Mutating a minibinder against a DUF4468 domain-containing protein

The target is a DUF4468 domain-containing protein from Alphaproteobacteria.

Target sequence: MFIFSANAEDNKEYIVTGSDITETKTFELENKSKFSSFTVNGSWTDNFGNYGFNKCMGIINKNLKNVELYFMCEREDKNGFKIWSINKRKSGIQNSGVGSFEIVDATIPKKELFIGKKCTYAVKYLKETNFYKSKCKISEELSKVFEKMALVK

Starting binder sequence: MAFDVYDPDATPEERRLRERAFEVYIQIEGGYEELADALAAAGVEELREMLELLERFLAELRRRRQ

Predicted starting complex, target first:
Amino acid sequence: MFIFSANAEDNKEYIVTGSDITETKTFELENKSKFSSFTVNGSWTDNFGNYGFNKCMGIINKNLKNVELYFMCEREDKNGFKIWSINKRKSGIQNSGVGSFEIVDATIPKKELFIGKKCTYAVKYLKETNFYKSKCKISEELSKVFEKMALVK
Amino acid sequence: MAFDVYDPDATPEERRLRERAFEVYIQIEGGYEELADALAAAGVEELREMLELLERFLAELRRRRQ
């Protein structure tokens, strides 16, 4: 008997698509390493019919072989509900294209079902514009929360 | 939301590899956090090898569904 099968509760998908515009400020050091700060603003939709805006801020520390990235994002839906997430990453190149993030807080109903969840993302670039998709595995109970949120006017 | 930031210094190969990573990601059902993290951490050589294996695997799955 293994606990994994007993947790079929996370058998639904929460999918978000969106696009963002990024603004970056960078120091380049004599040794060619770079330190950057950035801000992001964008819009998103999900697979339940919700939509809204998001904003992010963070830093990138890059040397010849390593990139360390740390940032937080806030998503706000059409009704004012908010979700906060964080990404910390160490990688060999700056444009990872695929990765993960963690939900750290929210104002949605039954937020305890979402906080602590790790989700994945993929992103494509057109210059400073990002086009992305993210996926979280969620419980049926949480999926009903997102369904109800989409119906509220 | 952008959990990644455009790199104007990326080589054409790096950009192409990351576009391939995106295409692999959208074909995988569910979220595979460990796989996503491994792809994110990979350098160019490792990423190339991983994507070749994943793309071959996905092509085989597609053939089985026919």
């Amino acid at each position: 008997m293994f606990i994994f099968s007993a947790n079929a509760e996370d058998n639904k998908e929460y999918i978000v698509t969106g696009s963002d515009i990024t603004e970056t400020k960078t120091f380049e050091l004599e040794n060619k390493s770079k330190f950057s700060s950035f801000t992001v603003n964008g819009s998103w939709t999900d697979n339940f019919g919700n939509y809204g805006f998001n904003k992010c801020m963070g830093i990138i520390n890059k040397n010849l072989k390593n990139v360390e990235l740390y940032f937080m994002c806030e998503r706000e839906d059409k009704n004012g509900f908010k979700i906060w997430s964080i990404n910390k990453r160490k990688s060999g190149i700056q444009n990872s294209g695929v990765g993960s993030f963690e939900i750290v807080d929210a104002t949605i109903p039954k937020k305890e079902l979402f906080i602590g969840k790790k989700c994945t993302y993929a992103v494509k670039y057109l210059k400073e514009t990002n086009f992305y998709k993210s996926k979280c595995k969620i419980s049926e109970e949480l999926s009903k929360v997102f369904e109800k949120m989409a119906l509220v006017k | 939301m952008a959990f990644d930031v455009y790199d104007p210094d990326a080589t054409p190969e790096e950009r192409r590899l990351r576009e391939r990573a995106f295409e692999v990601y959208i074909q995988i059902e569910g979220g595979y956090e460990e796989l996503a993290d491994a792809l994110a951490a990979a350098g160019v050589e490792e990423l190339r090898e991983m994507l070749e294996l994943l793309e071959r695997f996905l092509a085989e799955l597609r053939r089985r569904r026919q």

All structures here are predicted, and the binding outcomes are computed from them rather than measured.

Judged against the starting design, the Arg18Gly variant's predicted hold on the target is firmer. In the binder's first helix, Arg18 lies against the target's Asn95, Ser96 and Gly97 and hydrogen-bonds to the backbone of the first two. Glycine only grazes this loop. Meanwhile, binder Asp4 gains a hydrogen bond to target Tyr121 but loses contacts with Asn95 and Ser96. Perhaps the long arginine crowds the loop, though the contacts do not explain the gain. This variant becomes the current lead.

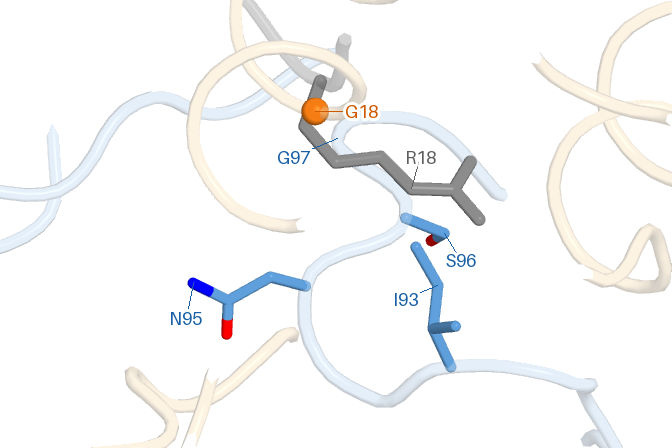
Arg18Gly beside target Asn95, Ser96 and Gly97, with the old side chain in gray, the new residue in orange and target residues in blue. Each close-up shows one of several predicted models, with close polar atoms joined by dashes; some don't hold up in repeat predictions, and the text doesn't count them.

The Phe3Lys variant is expected to bind on par with the current lead. Phe3, in the binder's N-terminal loop, rests on the target's hydrophobic Cys56, Phe71 and Phe101. Lysine instead touches target Val40 and Tyr132 and forms a salt bridge with Asp20. The new charge pair may offset the lost nonpolar packing. The lead keeps Phe3.

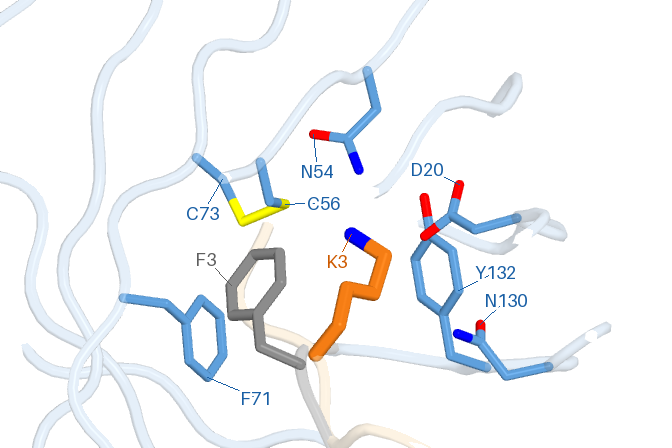
Phe3Lys with target Asp20, Cys56, Phe71 and Tyr132.

For Val5Ser, the predicted affinity is essentially unaltered. Val5, in the same binder loop, sits against target Thr22, Phe38 and Ile60. The smaller serine keeps only Ile60 of these, but adds a side-chain hydrogen bond to target Gln94 and a backbone one to Asn95. Polar contacts seem to make up for the reduced packing, and Val5 stays.

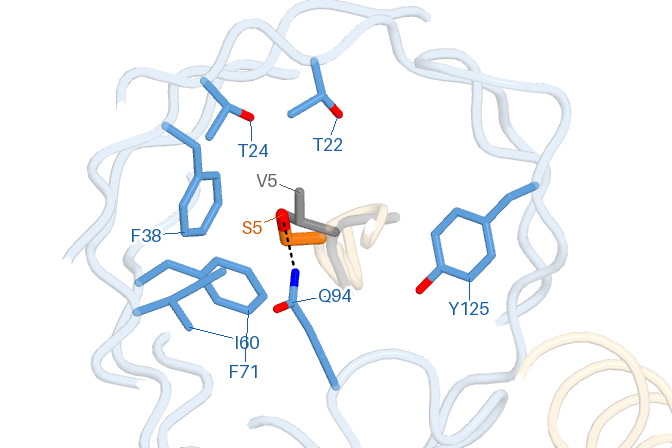
Val5Ser with target Thr22, Phe38, Ile60 and Gln94.

In the Gly31Asp variant, the binder's modelled hold on the target is stronger. Gly31, in the loop between the binder's first two helices, makes little contact. Aspartate forms a salt bridge with target Lys135, which plausibly outweighs its closeness to the like-charged target Glu13. The backbone bonds also shift: binder Glu29 replaces Tyr25 and Ile28 as a partner of Lys135, and Gly30 bonds to target Thr120. The current lead now carries Arg18Gly+Gly31Asp.

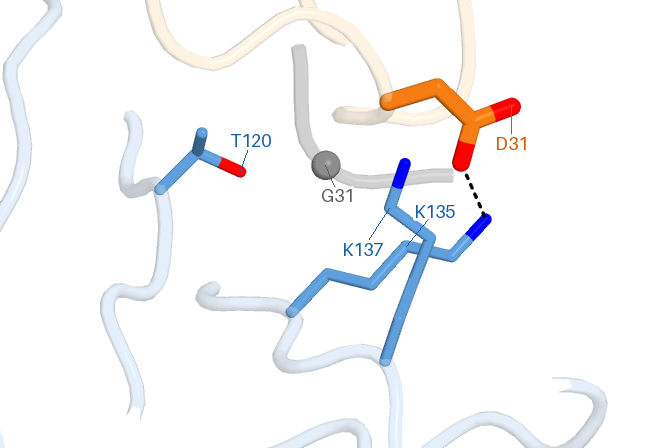
Gly31Asp with target Thr120, Lys135 and Lys137.

Should the binder carry Val5Ile, its affinity is expected to hold steady. Isoleucine preserves valine's packing on target Thr22, Phe38 and Ile60 and its backbone bonds to Gln94 and Asn95, while also reaching Phe71. With both serine and isoleucine tolerated, the shared backbone bonds may matter more here than side-chain size. The mutation is not kept.

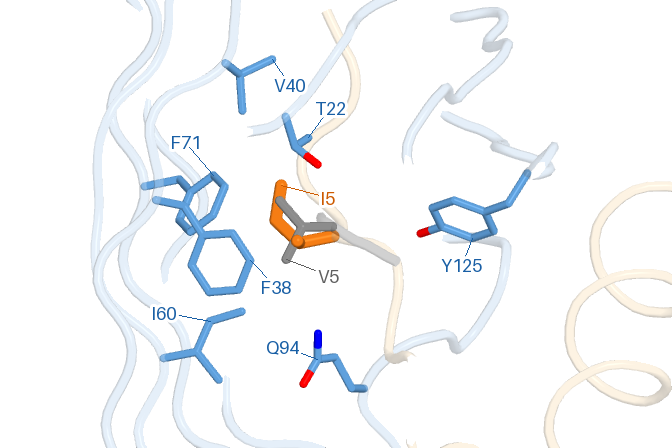
Val5Ile with target Thr22, Phe38, Ile60 and Phe71.

Per the model, binding after Ala40Ser moves neither up nor down relative to the current lead. This residue in the binder's second helix keeps its backbone hydrogen bond to target Ser91, and the new hydroxyl adds one to the backbone of target Val98. A polar group must give up water to make such a bond, which may cancel the benefit. Ala40 remains.

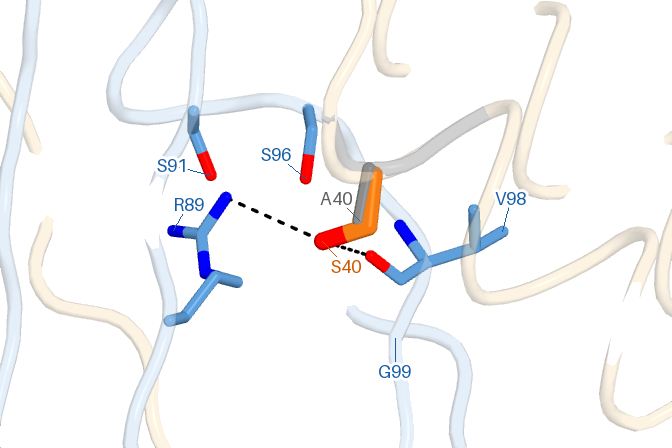
Ala40Ser with target Ser91 and Val98.

Judged against the current lead, the Tyr25Leu variant's predicted grip is far looser. From the binder's first helix, Tyr25 lies across target Val98, Thr120, Tyr121 and Ala122, hydrogen-bonding to the side chain of Thr120 and the backbones of Thr120 and Lys135. Leucine retains only the Val98 contact, and binder residues 3 to 5 also lose hydrogen bonds to the target. A shorter, nonpolar side chain apparently cannot span this strand surface. The lead keeps Tyr25.

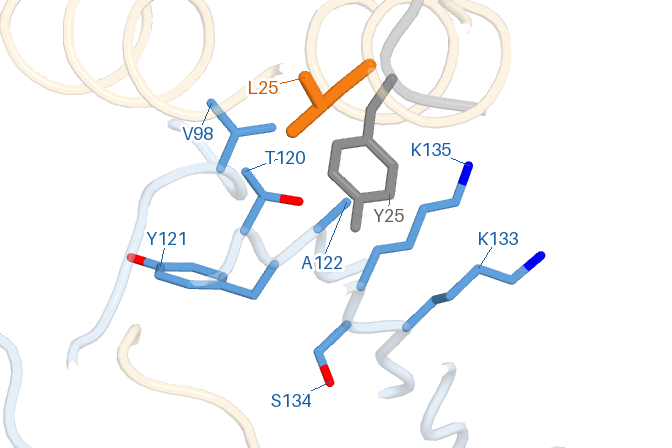
Tyr25Leu with target Val98, Thr120, Tyr121, Ala122 and Lys135.

The Tyr25Phe variant is predicted to bind more weakly than the current lead. Removing just the hydroxyl eliminates this side chain's hydrogen bonds, and the ring now touches target Val98 and Thr120 but no longer Tyr121 or Ala122. The setback is smaller than with leucine, suggesting that the ring is useful and that a polar group helps seat it. This mutation is also discarded.

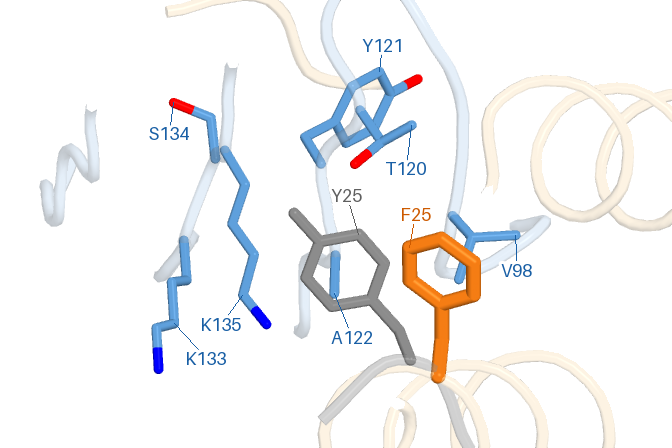
Tyr25Phe with target Val98, Thr120, Tyr121 and Ala122.

With Tyr6Phe, the computed affinity is about the same. Both rings pack from the binder's N-terminal loop against target Tyr125 and Lys127. Unlike that of Tyr25, this tyrosine's hydroxyl has no hydrogen bond to the target, which probably explains why it is dispensable. The lead is unchanged.

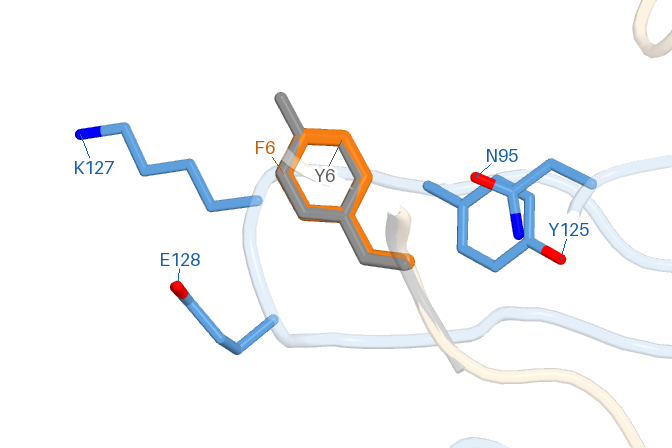
Tyr6Phe with target Tyr125 and Lys127.

In the Ala10Glu variant, the binder's predicted hold is much weaker. Ala10, in the loop before the first helix, only brushes target Asn95, whereas glutamate hydrogen-bonds to it. However, binder Val5 loses its backbone bond to that same asparagine, and binder Asp4 loses its bond to target Tyr125. The glutamate may disturb the loop's fit, but other contacts are gained, and the size of the drop is not well explained. Ala10 stays.

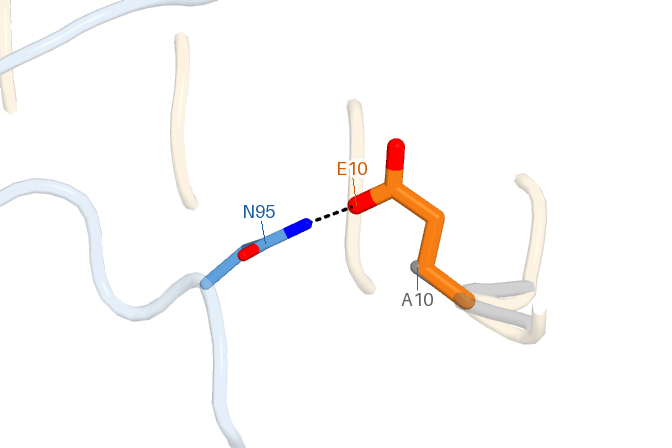
Ala10Glu beside target Asn95.

Should the binder carry Tyr25Trp, its affinity is predicted to rise. Tryptophan keeps tyrosine's packing on target Val98, Thr120, Tyr121 and Ala122 and extends it to Lys133, Ser134 and Lys135. It gives up the bonds to the target backbone but still hydrogen-bonds to the Thr120 side chain. Binder Asp31 also no longer sits close to target Glu13. Taken with leucine and phenylalanine, this suggests that the site rewards a broad aromatic ring able to donate a hydrogen bond. The current lead becomes Arg18Gly+Tyr25Trp+Gly31Asp.

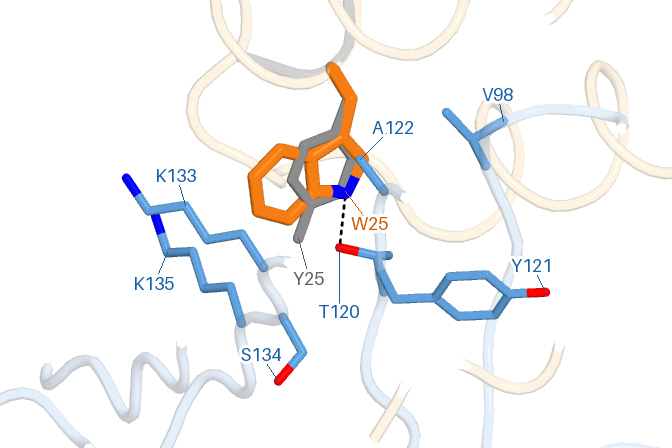
Tyr25Trp with target Val98, Thr120, Tyr121, Ala122, Lys133, Ser134 and Lys135.

Per the model, Glu29Asp leaves binding about where it is. In the binder loop after the first helix, both acids hydrogen-bond through their backbone to target Lys135 and lie near the like-charged target Glu13. Aspartate adds a salt bridge to Lys135, but that lysine already pairs with binder Asp31, so a second partner may offer little. Glu29 is retained.

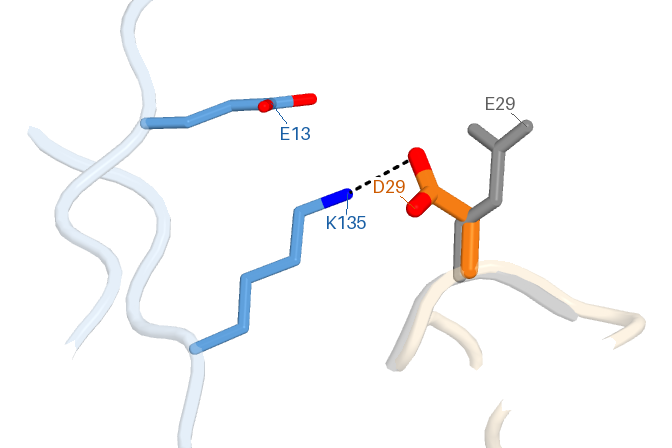
Glu29Asp with target Glu13 and Lys135.

Against the current lead, the Phe22Lys variant's modelled hold is looser. Phe22, in the binder's first helix, covers target Ala122, Val123 and Lys124. Lysine trades Ala122 for Val98 and hydrogen-bonds to the Val123 backbone, while the neighboring binder Trp25 loses its packing on target Lys135. A flexible, positive side chain is probably a poor substitute for a flat ring here, especially beside Lys124. The lead keeps Phe22.

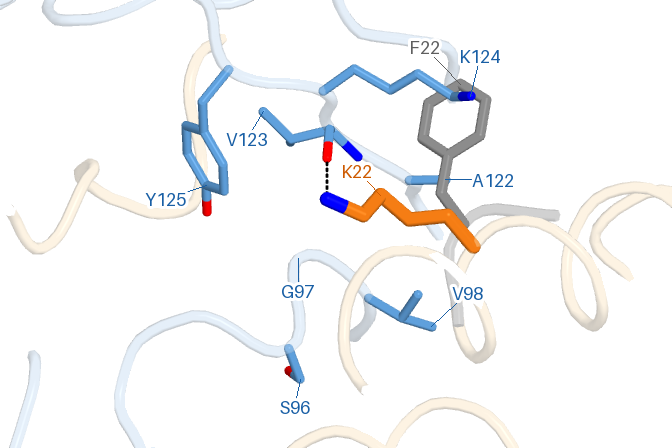
Phe22Lys with target Val98, Ala122, Val123 and Lys124.

The Glu46Lys variant is expected to bind more weakly than the current lead. Neither residue makes a lasting contact with the target from this position in the binder's third helix. Even so, binder Trp25 loses its packing on target Tyr121, Lys133 and Ser134, while new hydrogen bonds form nearby. Any effect of the charge reversal seems indirect, and the contacts do not reveal how it arises. Glu46 stays.

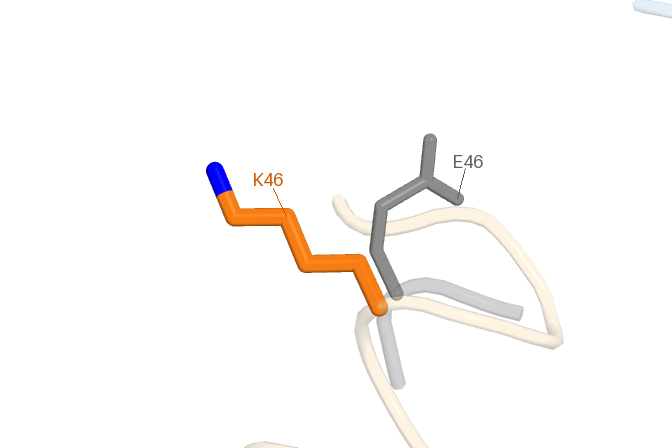
Glu46Lys, with no target residue near enough to be drawn.

For Ala42Val, predicted affinity shows no clear change. Ala42, in the loop after the binder's second helix, shares a backbone-to-backbone hydrogen bond with target Gly92. Valine loses it and only skims target Gly92 and Ile93. This edge of the interface appears to contribute little, and the mutation is not adopted.

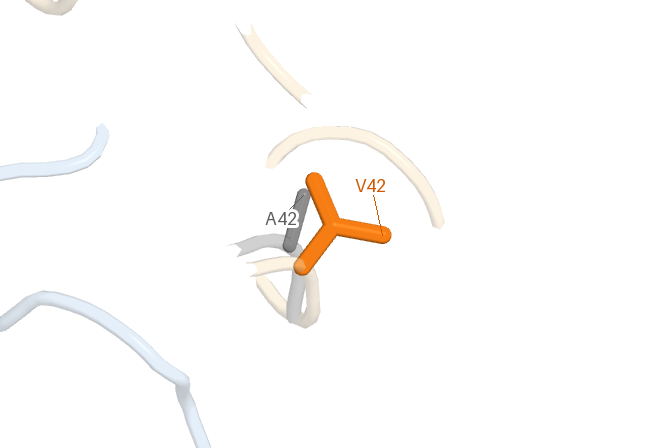
Ala42Val, with no target residue near enough to be drawn.

In the Asp37Glu variant, the binder's computed hold is effectively unchanged. From the binder's second helix, either acid hydrogen-bonds to target Ser100 and forms a salt bridge with Lys118. The longer glutamate adds some packing on Ser100, but the shared carboxylate seems to do the work. Asp37 is kept.

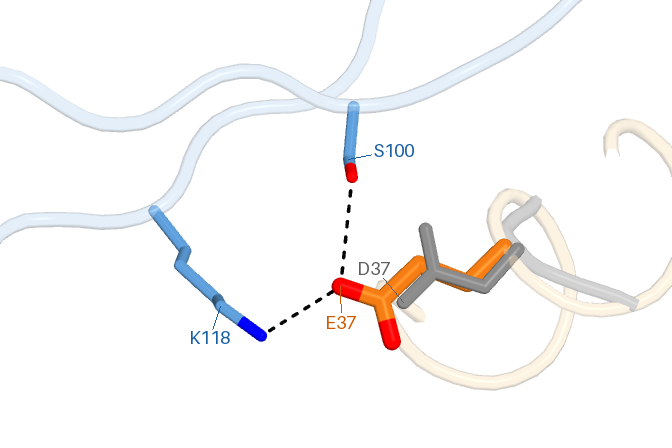
Asp37Glu with target Ser100 and Lys118.

The best design overall is Arg18Gly+Tyr25Trp+Gly31Asp. It is predicted to bind far better than the starting design, and its modelled interface is a confident one.

Final binder sequence: MAFDVYDPDATPEERRLGERAFEVWIQIEGDYEELADALAAAGVEELREMLELLERFLAELRRRRQ

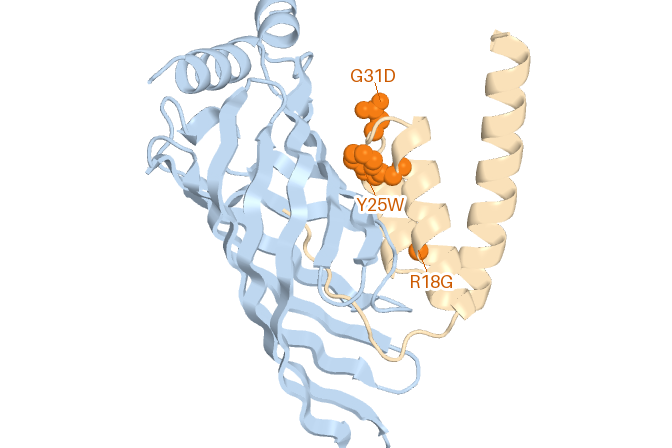
The whole final complex, with the target in pale blue, the binder in pale orange and the side chains that differ from the start as orange spheres.

The predictions favor a binder whose first helix lays aromatic rings on the target's strands. Position 25 does best with tryptophan, which reaches from target Val98 to Lys135 and hydrogen-bonds to Thr120, and position 22 prefers phenylalanine to lysine over target Ala122 to Lys124. Glycine is favored over arginine at position 18, beside the target loop from Asn95 to Gly97. Acids suit the target's lysines: binder Asp31 pairs with Lys135 and Lys137, and either aspartate or glutamate at position 37 pairs with Lys118.

The binder's N-terminal loop supplies the other main contact surface. Its Asp4, Asp7 and Asp9, none of them varied here, form salt bridges with target Arg89, Lys62 and Lys34, and its backbone bonds to Gln94 and Asn95. Positions 3, 5 and 6 pack on the target but tolerate the substitutions tried. The predictions argue against leucine or phenylalanine at binder position 25, lysine at 22 or 46, and glutamate at 10. They also suggest that one more hydrogen bond or salt bridge is no guarantee of a gain, particularly if existing contacts are lost along the way.